The chemical problem on this bacterial ketosteroid isomerase-related protein is a surface that mixes greasy side chains, charges of both signs and glycine-containing loops. A nanobody has to displace water from it, and every polar group it buries needs a new partner.

Target sequence: MGNVEFVKGVYEAFGRGDMSTVLGAMDPAIEWRQAEGNPYRPSGEPWVGPDAILNNLFMRIGNDWDGFKVQPKTYHDAGDTVVVELRYSGTSKATGKGMDAQACHIWGVRDGRIVSFQQYLDTAKVQEVMGIKAAT

Starting nanobody (VHH): EVQLVESGGGLVQAGGSLRLSCAASGFNFLLFYMGWYRQAPGKQRVVVASISIFTTGKYANSVKGRFTISRDNAKNTVYLQMNSLKPEDTAVYYCARMRSANSDSVISWGQGTQVTVSS

Structure prediction before any mutation:
């Protein structure tokens, strides 16, 4: 299985809410970074390990959004790195506003496991939809 | 010990509404699909709705547009909002822990709560 096909499988599992498959694809020491300014971790510092990602990110997304979706558009095969252009969509429970935000994911893959993840994202759109102002 | 404790059942007139709750404990709530099933008198227990951590709920055709499943992952709780209730909605409603969205994947059941819709 090539790395692009592996990453496609992770997105498919995420889309159906199969967290055991998503987390099982991760290396125990995975470094997971959100875009700087993302309300869930504005610093851009990583979470390390699948449990940190589940409890600090995925749980909060599930509570905050109706119909949250990750919609991959274009996959770029860079060997041990897979770059994906995508859209996020969903409705904020707090504001009732819909989100449709561009994003890019960079996946590091080693030995059939995800070892790193970096998100880039229209954080201005996310903050607007969630009703959050950036710190000045 | 896995526990699924339903509440919110009762007697309601046709056209009315009820909200069921299911408090879950004894397992990692975030790893599982959760569902609501119902069993009418003399009938098999059948799926009403199911939900994972991120997905919009999946519904039986008979309840689409009237029922809404939701979950609060911080409180380990699943809800079923039932609107526009009909006498045929009368059943014991069960909370379920599921391995997948597949309706035959239930691995734990609650004790059930009775919903009775009078005409």
């Amino acid at each position: 299985m090539g790395n692009v096909e592996f990453v496609k499988g992770v997105y498919e599992a995420f889309g159906r809410g199969d967290m055991s498959t998503v987390l099982g694809a991760m290396d125990p020491a995975i470094e997971w970074r959100q875009a700087e300014g993302n309300p869930y971790r504005p610093s851009g510092e990583p979470w390390v390990g699948p449990d940190a990602i589940l409890n600090n990110l995925f749980m909060r997304i599930g509570n905050d959004w109706d119909g949250f979706k990750v919609q991959p558009k274009t996959y770029h095969d860079a060997g041990d790195t897979v770059v994906v252009e995508l859209r996020y969509s969903g409705t904020s429970k707090a504001t009732g506003k819909g989100m449709d935000a561009q994003a890019c994911h960079i996946w590091g893959v080693r030995d059939g496991r995800i070892v790193s993840f970096q998100q880039y994202l229209d954080t201005a759109k996310v903050q607007e939809v969630m009703g959050i102002k950036a710190a000045t | 010990e896995v526990q699924l404790v339903e509440s919110g059942g009762g007697l309601v007139q046709a056209g009315g509404s009820l909200r069921l709750s299911c408090a879950a404990s004894g397992f990692n709530f975030l790893l599982f699909y959760m569902g609501w099933y119902r069993q009418a008198p003399g009938k098999q227990r059948v799926v009403v709705a199911s939900i994972s951590i991120f997905t919009t709920g999946k519904y039986a055709n008979s309840v689409k547009g009237r029922f809404t499943i939701s979950r609060d992952n911080a409180k380990n709780t699943v809800y079923l909002q039932m609107n526009s209730l009909k006498p045929e909605d009368t059943a014991v409603y069960y909370c379920a822990r599921m391995r997948s969205a597949n309706s035959d994947s239930v691995i734990s059941w609650g004790q059930g709560t009775q919903v009775t819709v009078s005409s």

All structures and outcomes here are computed rather than measured, with each effect taken from a comparison of predicted interfaces. Numbering runs sequentially along each chain and follows no antibody scheme.

## Round 1: L30G+S52D

L30G+S52D gives a predicted loss against the starting design. The model cannot place either nanobody reliably, so no contacts explain the difference. The start remains the running best.

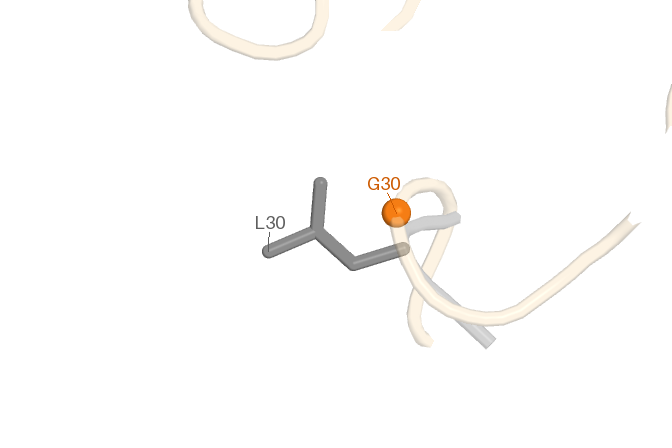
L30G with the old binder laid onto the new pose, old side chain gray and new orange; target residues, blue in close-ups, are too distant to appear. Each close-up shows one of several predicted models, with close polar atoms joined by dashes; only those that persist from model to model count as bonds in the text.

## Round 2: Y33V+T56N+R99K

Y33V+T56N+R99K comes out far ahead in the prediction and becomes the running best. A defined pose appears, with binder V33 against target G17 and binder N56 hydrogen bonded to the backbone of target G67. Binder K99 forms a salt bridge with target D18 and hydrogen bonds to S20 and T21. The smaller valine may allow a closer approach, but no single edit can take the credit.

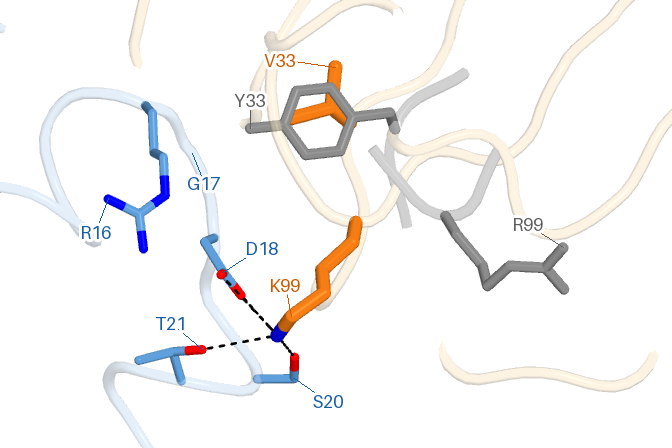
R99K and Y33V with target R16, G17, D18, S20 and T21.

## Round 3: I53L+G57T+M98R

I53L+G57T+M98R is predicted to bind better and is carried forward. Binder L53 meets target M19 and F58, as isoleucine does, and positions 57 and 98 have no consistent target contact before or after. The gains lie elsewhere: binder T55 pairs backbone to backbone with target G67, and binder A101 settles against target R16. This suggests an indirect adjustment of the loops.

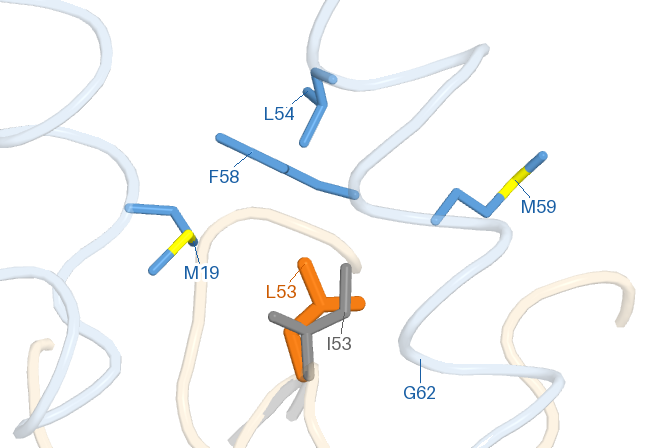
I53L with target M19, L54, F58, M59 and G62.

## Round 4: L31W+T55Y

L31W+T55Y produces a large predicted loss. In the running best, binder L31 rests on target M19 and L54, while binder T55 hydrogen bonds to the backbone of target W65 and G67. The variant has no reliable placement, possibly because one or both rings are too bulky.

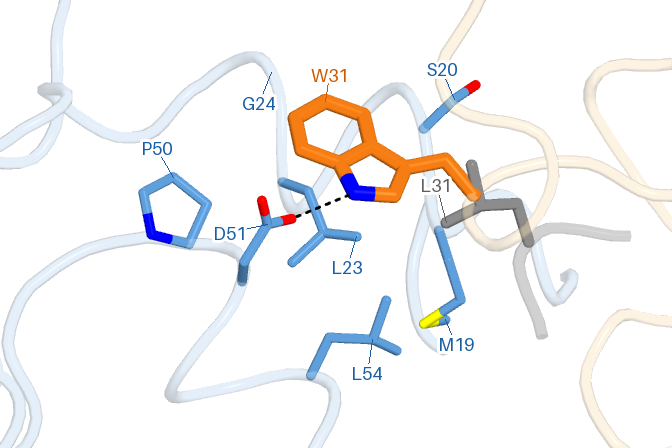
L31W with target M19, S20, L23 and L54.

## Round 5: N28D+L31N+L53Q

By the score, N28D+L31N+L53Q is far inferior, and the pose becomes uncertain. The two binder leucines otherwise cover target M19, L54 and F58, with binder N28 at the rim. Amides are costly to bury against nonpolar groups, which is a plausible cause.

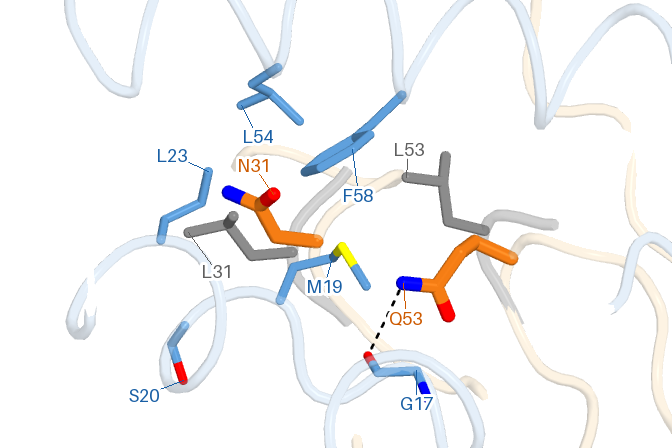
L31N and L53Q with target M19, L23, L54 and F58.

## Round 6: N28L+A101W

N28L+A101W is predicted to diminish binding sharply. Beforehand, binder N28 only grazes target L54, and binder A101 lies against target R16, their backbones hydrogen bonded. Afterwards the model finds no convincing arrangement. Tryptophan may crowd that close approach, though N28L could also be responsible.

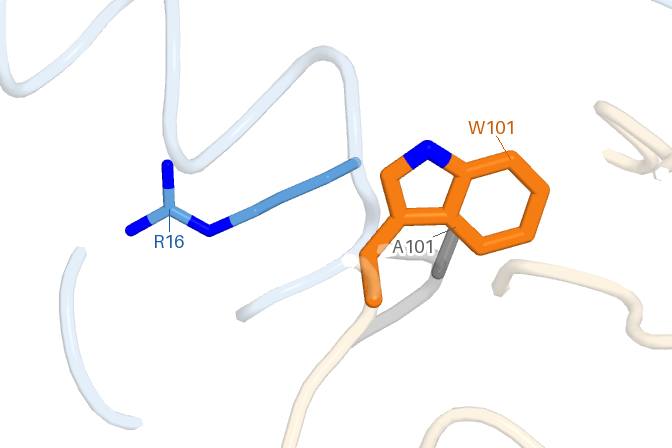
A101W with target R16.

## Round 7: N28D+L30P+S100R

N28D+L30P+S100R falls far behind in the prediction, with no trustworthy pose. Binder L30 ordinarily touches target L54 and M59, and binder S100 sits by target R16 and D18. Proline could distort CDR1, and the new arginine could repel target R16.

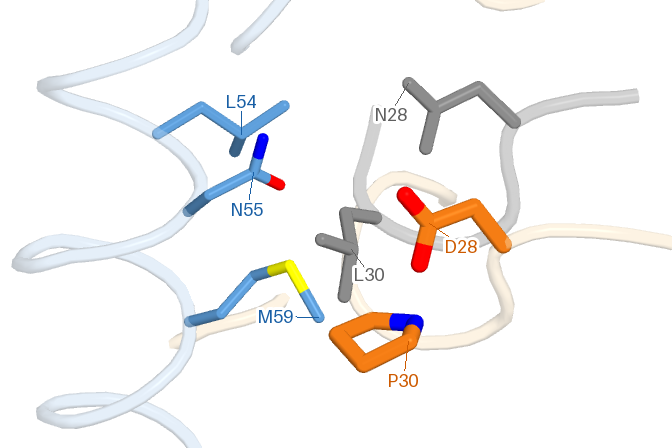
L30P and N28D with target L54, N55 and M59.

## Round 8: L30D+S52H

With L30D+S52H, the nanobody is predicted to bind much worse and no longer docks reliably. Aspartate puts a charge where binder L30 meets the nonpolar target L54 and M59, while histidine adds bulk where binder S52 skims target G17. Either change could be the cause.

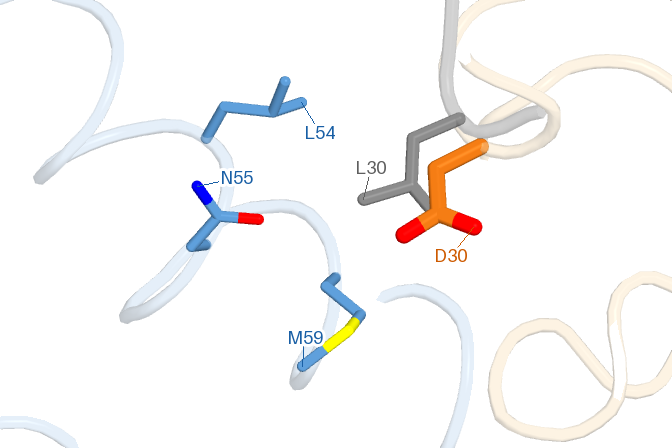
L30D, with the variant laid onto the earlier design's pose, beside target L54, N55 and M59.

## Round 9: L31A+N56Y+S100D

L31A+N56Y+S100D is inferior by the score. Binder A31 keeps target M19 but trades L54 for S20, and binder Y56 retains the asparagine's contacts. Binder D100 gains a salt bridge to target R16, close to the like-charged D18. Despite some new contacts elsewhere, binder L53 leaves target M19, and binder F54 loses its backbone bonds to target G67 and F68. That shift may outweigh the salt bridge.

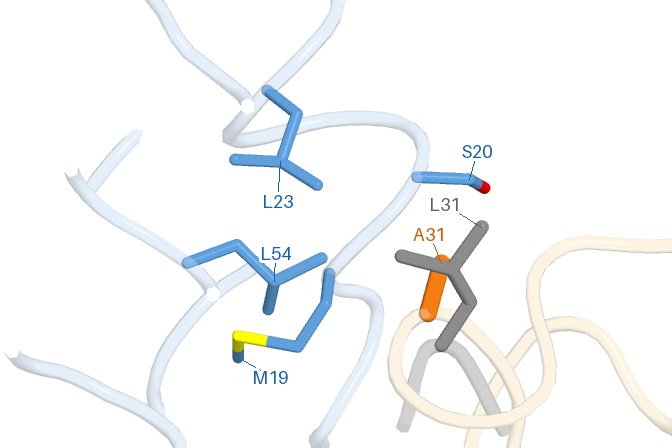
L31A with target M19, S20, L23 and L54.

## Round 10: L31V+S100D+I107L

L31V+S100D+I107L comes out about level in the prediction, so the running best stands. Binder V31 reaches target M19 but not L54. Binder D100 again bridges to target R16, binder A101 loses its packing there, and position 107 makes no lasting contact. Small gains and losses may cancel.

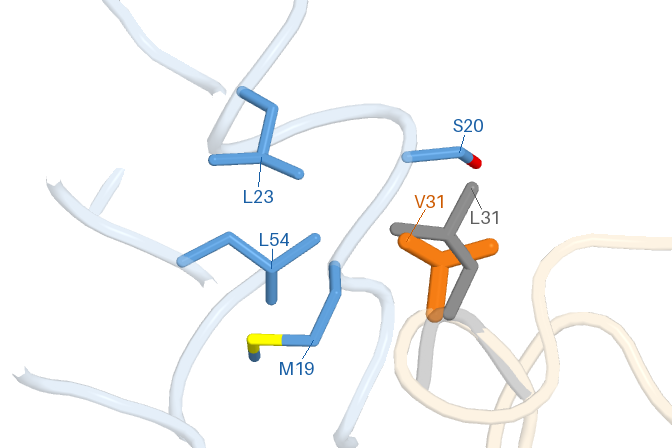
L31V with target M19, S20, L23 and L54.

## Round 11: N28F+K99R

N28F+K99R brings a large predicted loss and leaves the pose unresolved. Binder K99 engages target D18, S20 and T21, and arginine preserves its charge but not its shape. Phenylalanine meanwhile puts a large ring at the binder's marginal contact with target L54. This round cannot separate the two effects.

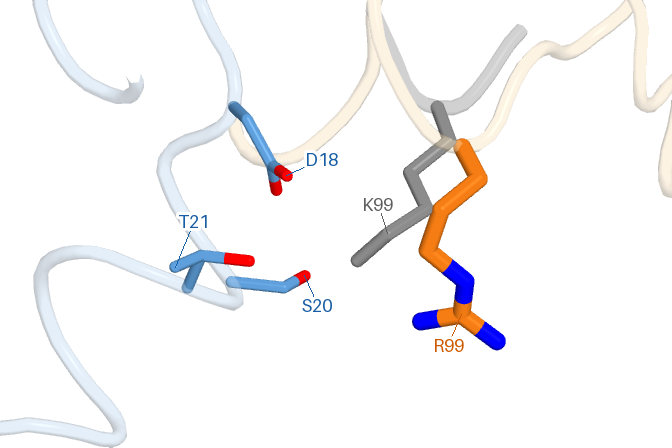
K99R with target D18, S20 and T21.

## Round 12: L30W+S100D+N102D

L30W+S100D+N102D is predicted to bind far worse. Binder W30 keeps target M59 but swaps L54 for N63. Binder D100 forms its salt bridge, and position 102 still only brushes target R16. Binder T55 gains a hydrogen bond to target D66 but loses its backbone pairing with G67, while binder L53 and N73 lose target M19 and N63, respectively. The large indole may be nudging the whole interface out of place.

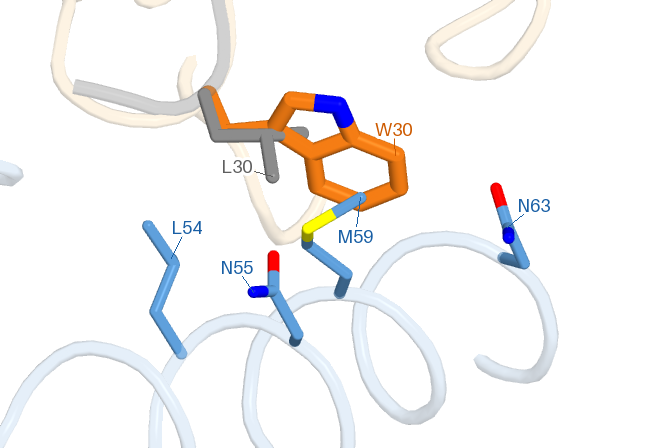
L30W with target L54, N55, M59 and N63.

## Round 13: T55N+S100D

T55N+S100D is predicted to boost binding and replaces the round 3 design as the running best. Binder N55 hydrogen bonds to the target backbone at G62 and W65, where threonine uses W65 and G67, and the backbone pairing with G67 survives. Binder D100 adds the salt bridge to target R16, although binder A101 loses its packing there. Earlier variants form this bridge without a gain, so any benefit from it probably depends on the accompanying edits.

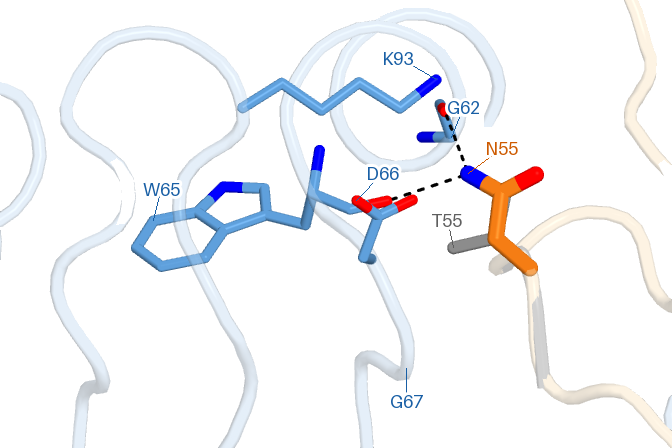
T55N with target G62, W65, D66, G67 and K93.

## Round 14: N55D+K99R

N55D+K99R comes out behind in the prediction. Binder D55 gains a salt bridge to target K93, but sits near the negative D66 and gives up the bonds to G62 and W65, plausibly because aspartate lacks the amide's donor group. Binder R99 holds target D18 and T21 but drops S20. Arginine is compatible with a pose here, which casts suspicion on N28F in round 11.

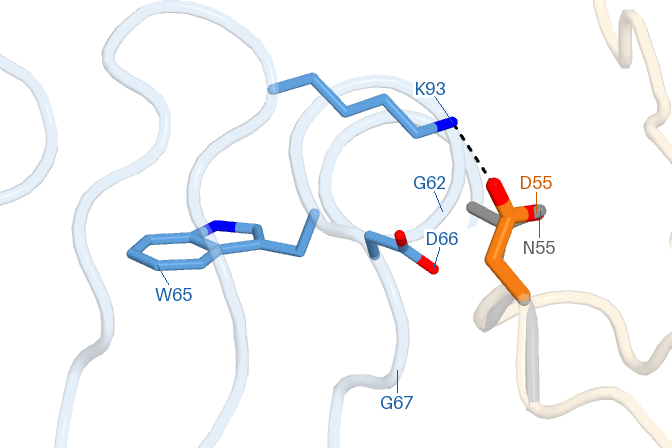
N55D with target G62, W65, D66, G67 and K93.

## Round 15: L31A+F54M+N56M

The result of L31A+F54M+N56M is a predicted loss. Binder F54 nestles among target F14, M19, F58, I61 and F68, whereas methionine misses M19 and F68 and lacks the backbone bonds to G67 and F68. Binder M56 moves to target R16, binder N55 unpairs from target G67, and binder A31 exchanges target M19 and L54 for S20. The ring may help hold CDR2 in register.

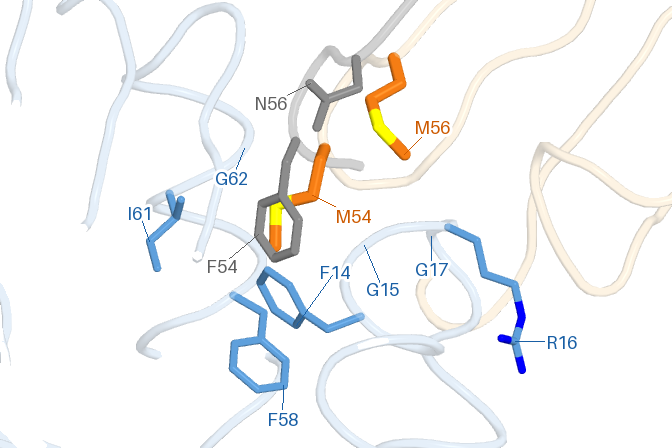
F54M and N56M with target F14, R16, F58 and I61.

## Round 16: L53I+N56D

L53I+N56D is predicted to diminish binding greatly. Binder I53 still meets target M19 and F58. Binder D56 forms a salt bridge with target K69 but loses the asparagine's packing and its bond to the F68 backbone. Binder F54 and N55 also lose their backbone pairing with target F68 and G67, respectively. A charge pair seems a poor substitute for this network.

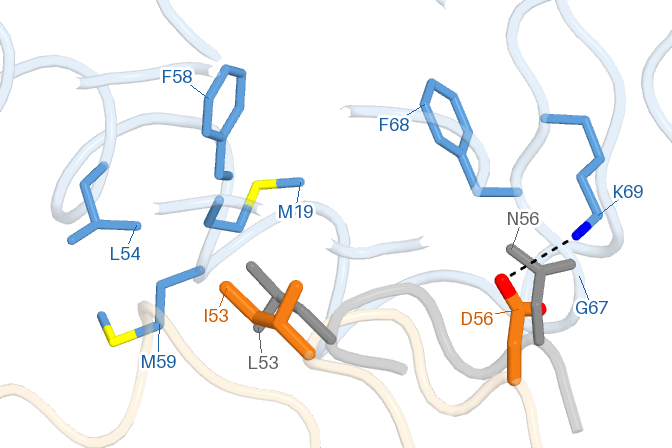
L53I and N56D with target M19, F58, G67, F68 and K69.

## Round 17: N28V+L31V

N28V+L31V is far inferior by the score. Both binder positions keep their partners, so the contacts do not explain it. L31V appears in the level result of round 10, which points tentatively to N28V.

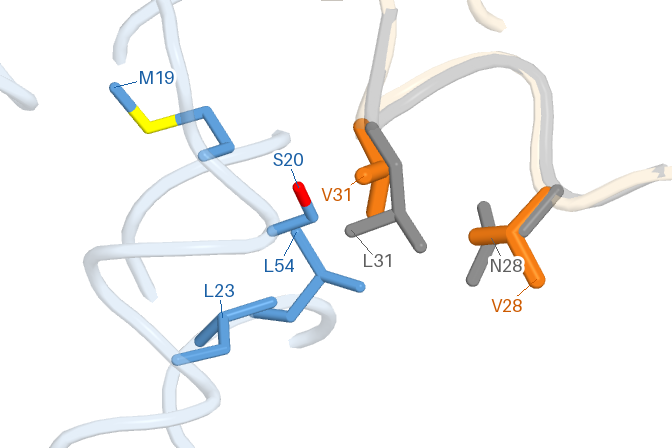
L31V and N28V with target M19, S20, L23 and L54.

## The resulting design

The overall best is the round 13 design, carrying Y33V+I53L+T55N+T56N+G57T+M98R+R99K+S100D. It has a confidently modelled interface and is predicted to bind far better than the start.

Final sequence: EVQLVESGGGLVQAGGSLRLSCAASGFNFLLFVMGWYRQAPGKQRVVVASISLFNNTKYANSVKGRFTISRDNAKNTVYLQMNSLKPEDTAVYYCARRKDANSDSVISWGQGTQVTVSS

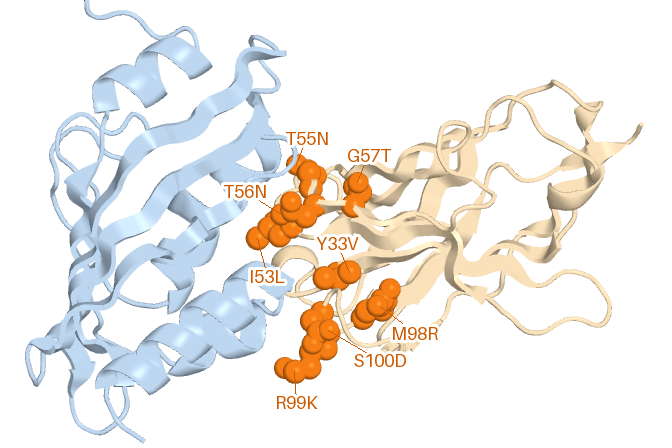
The final complex, target pale blue and binder pale orange, with side chains that differ from the start as orange spheres.

The predictions favor a nonpolar center, with binder leucines at 30, 31 and 53 covering target M19, L54, F58 and M59, and binder F54 reaching target F14, I61 and F68. Beside it, they favor neutral asparagines at binder 55 and 56, hydrogen bonded to the target backbone, with CDR2 paired along target G67 and F68. Facing the target stretch from R16 to T21, the preferred binder combination is compact V33 and A101, K99 for target D18, and D100 for target R16.

Because the edits come in groups, the warnings are inferences. The predictions disfavor polar or very bulky replacements for the leucines, acids at binder 55 and 56, and salt bridges gained at the expense of backbone hydrogen bonds. They also favor leaving binder N28 alone: it makes little contact, yet every variant that replaces it comes out far behind.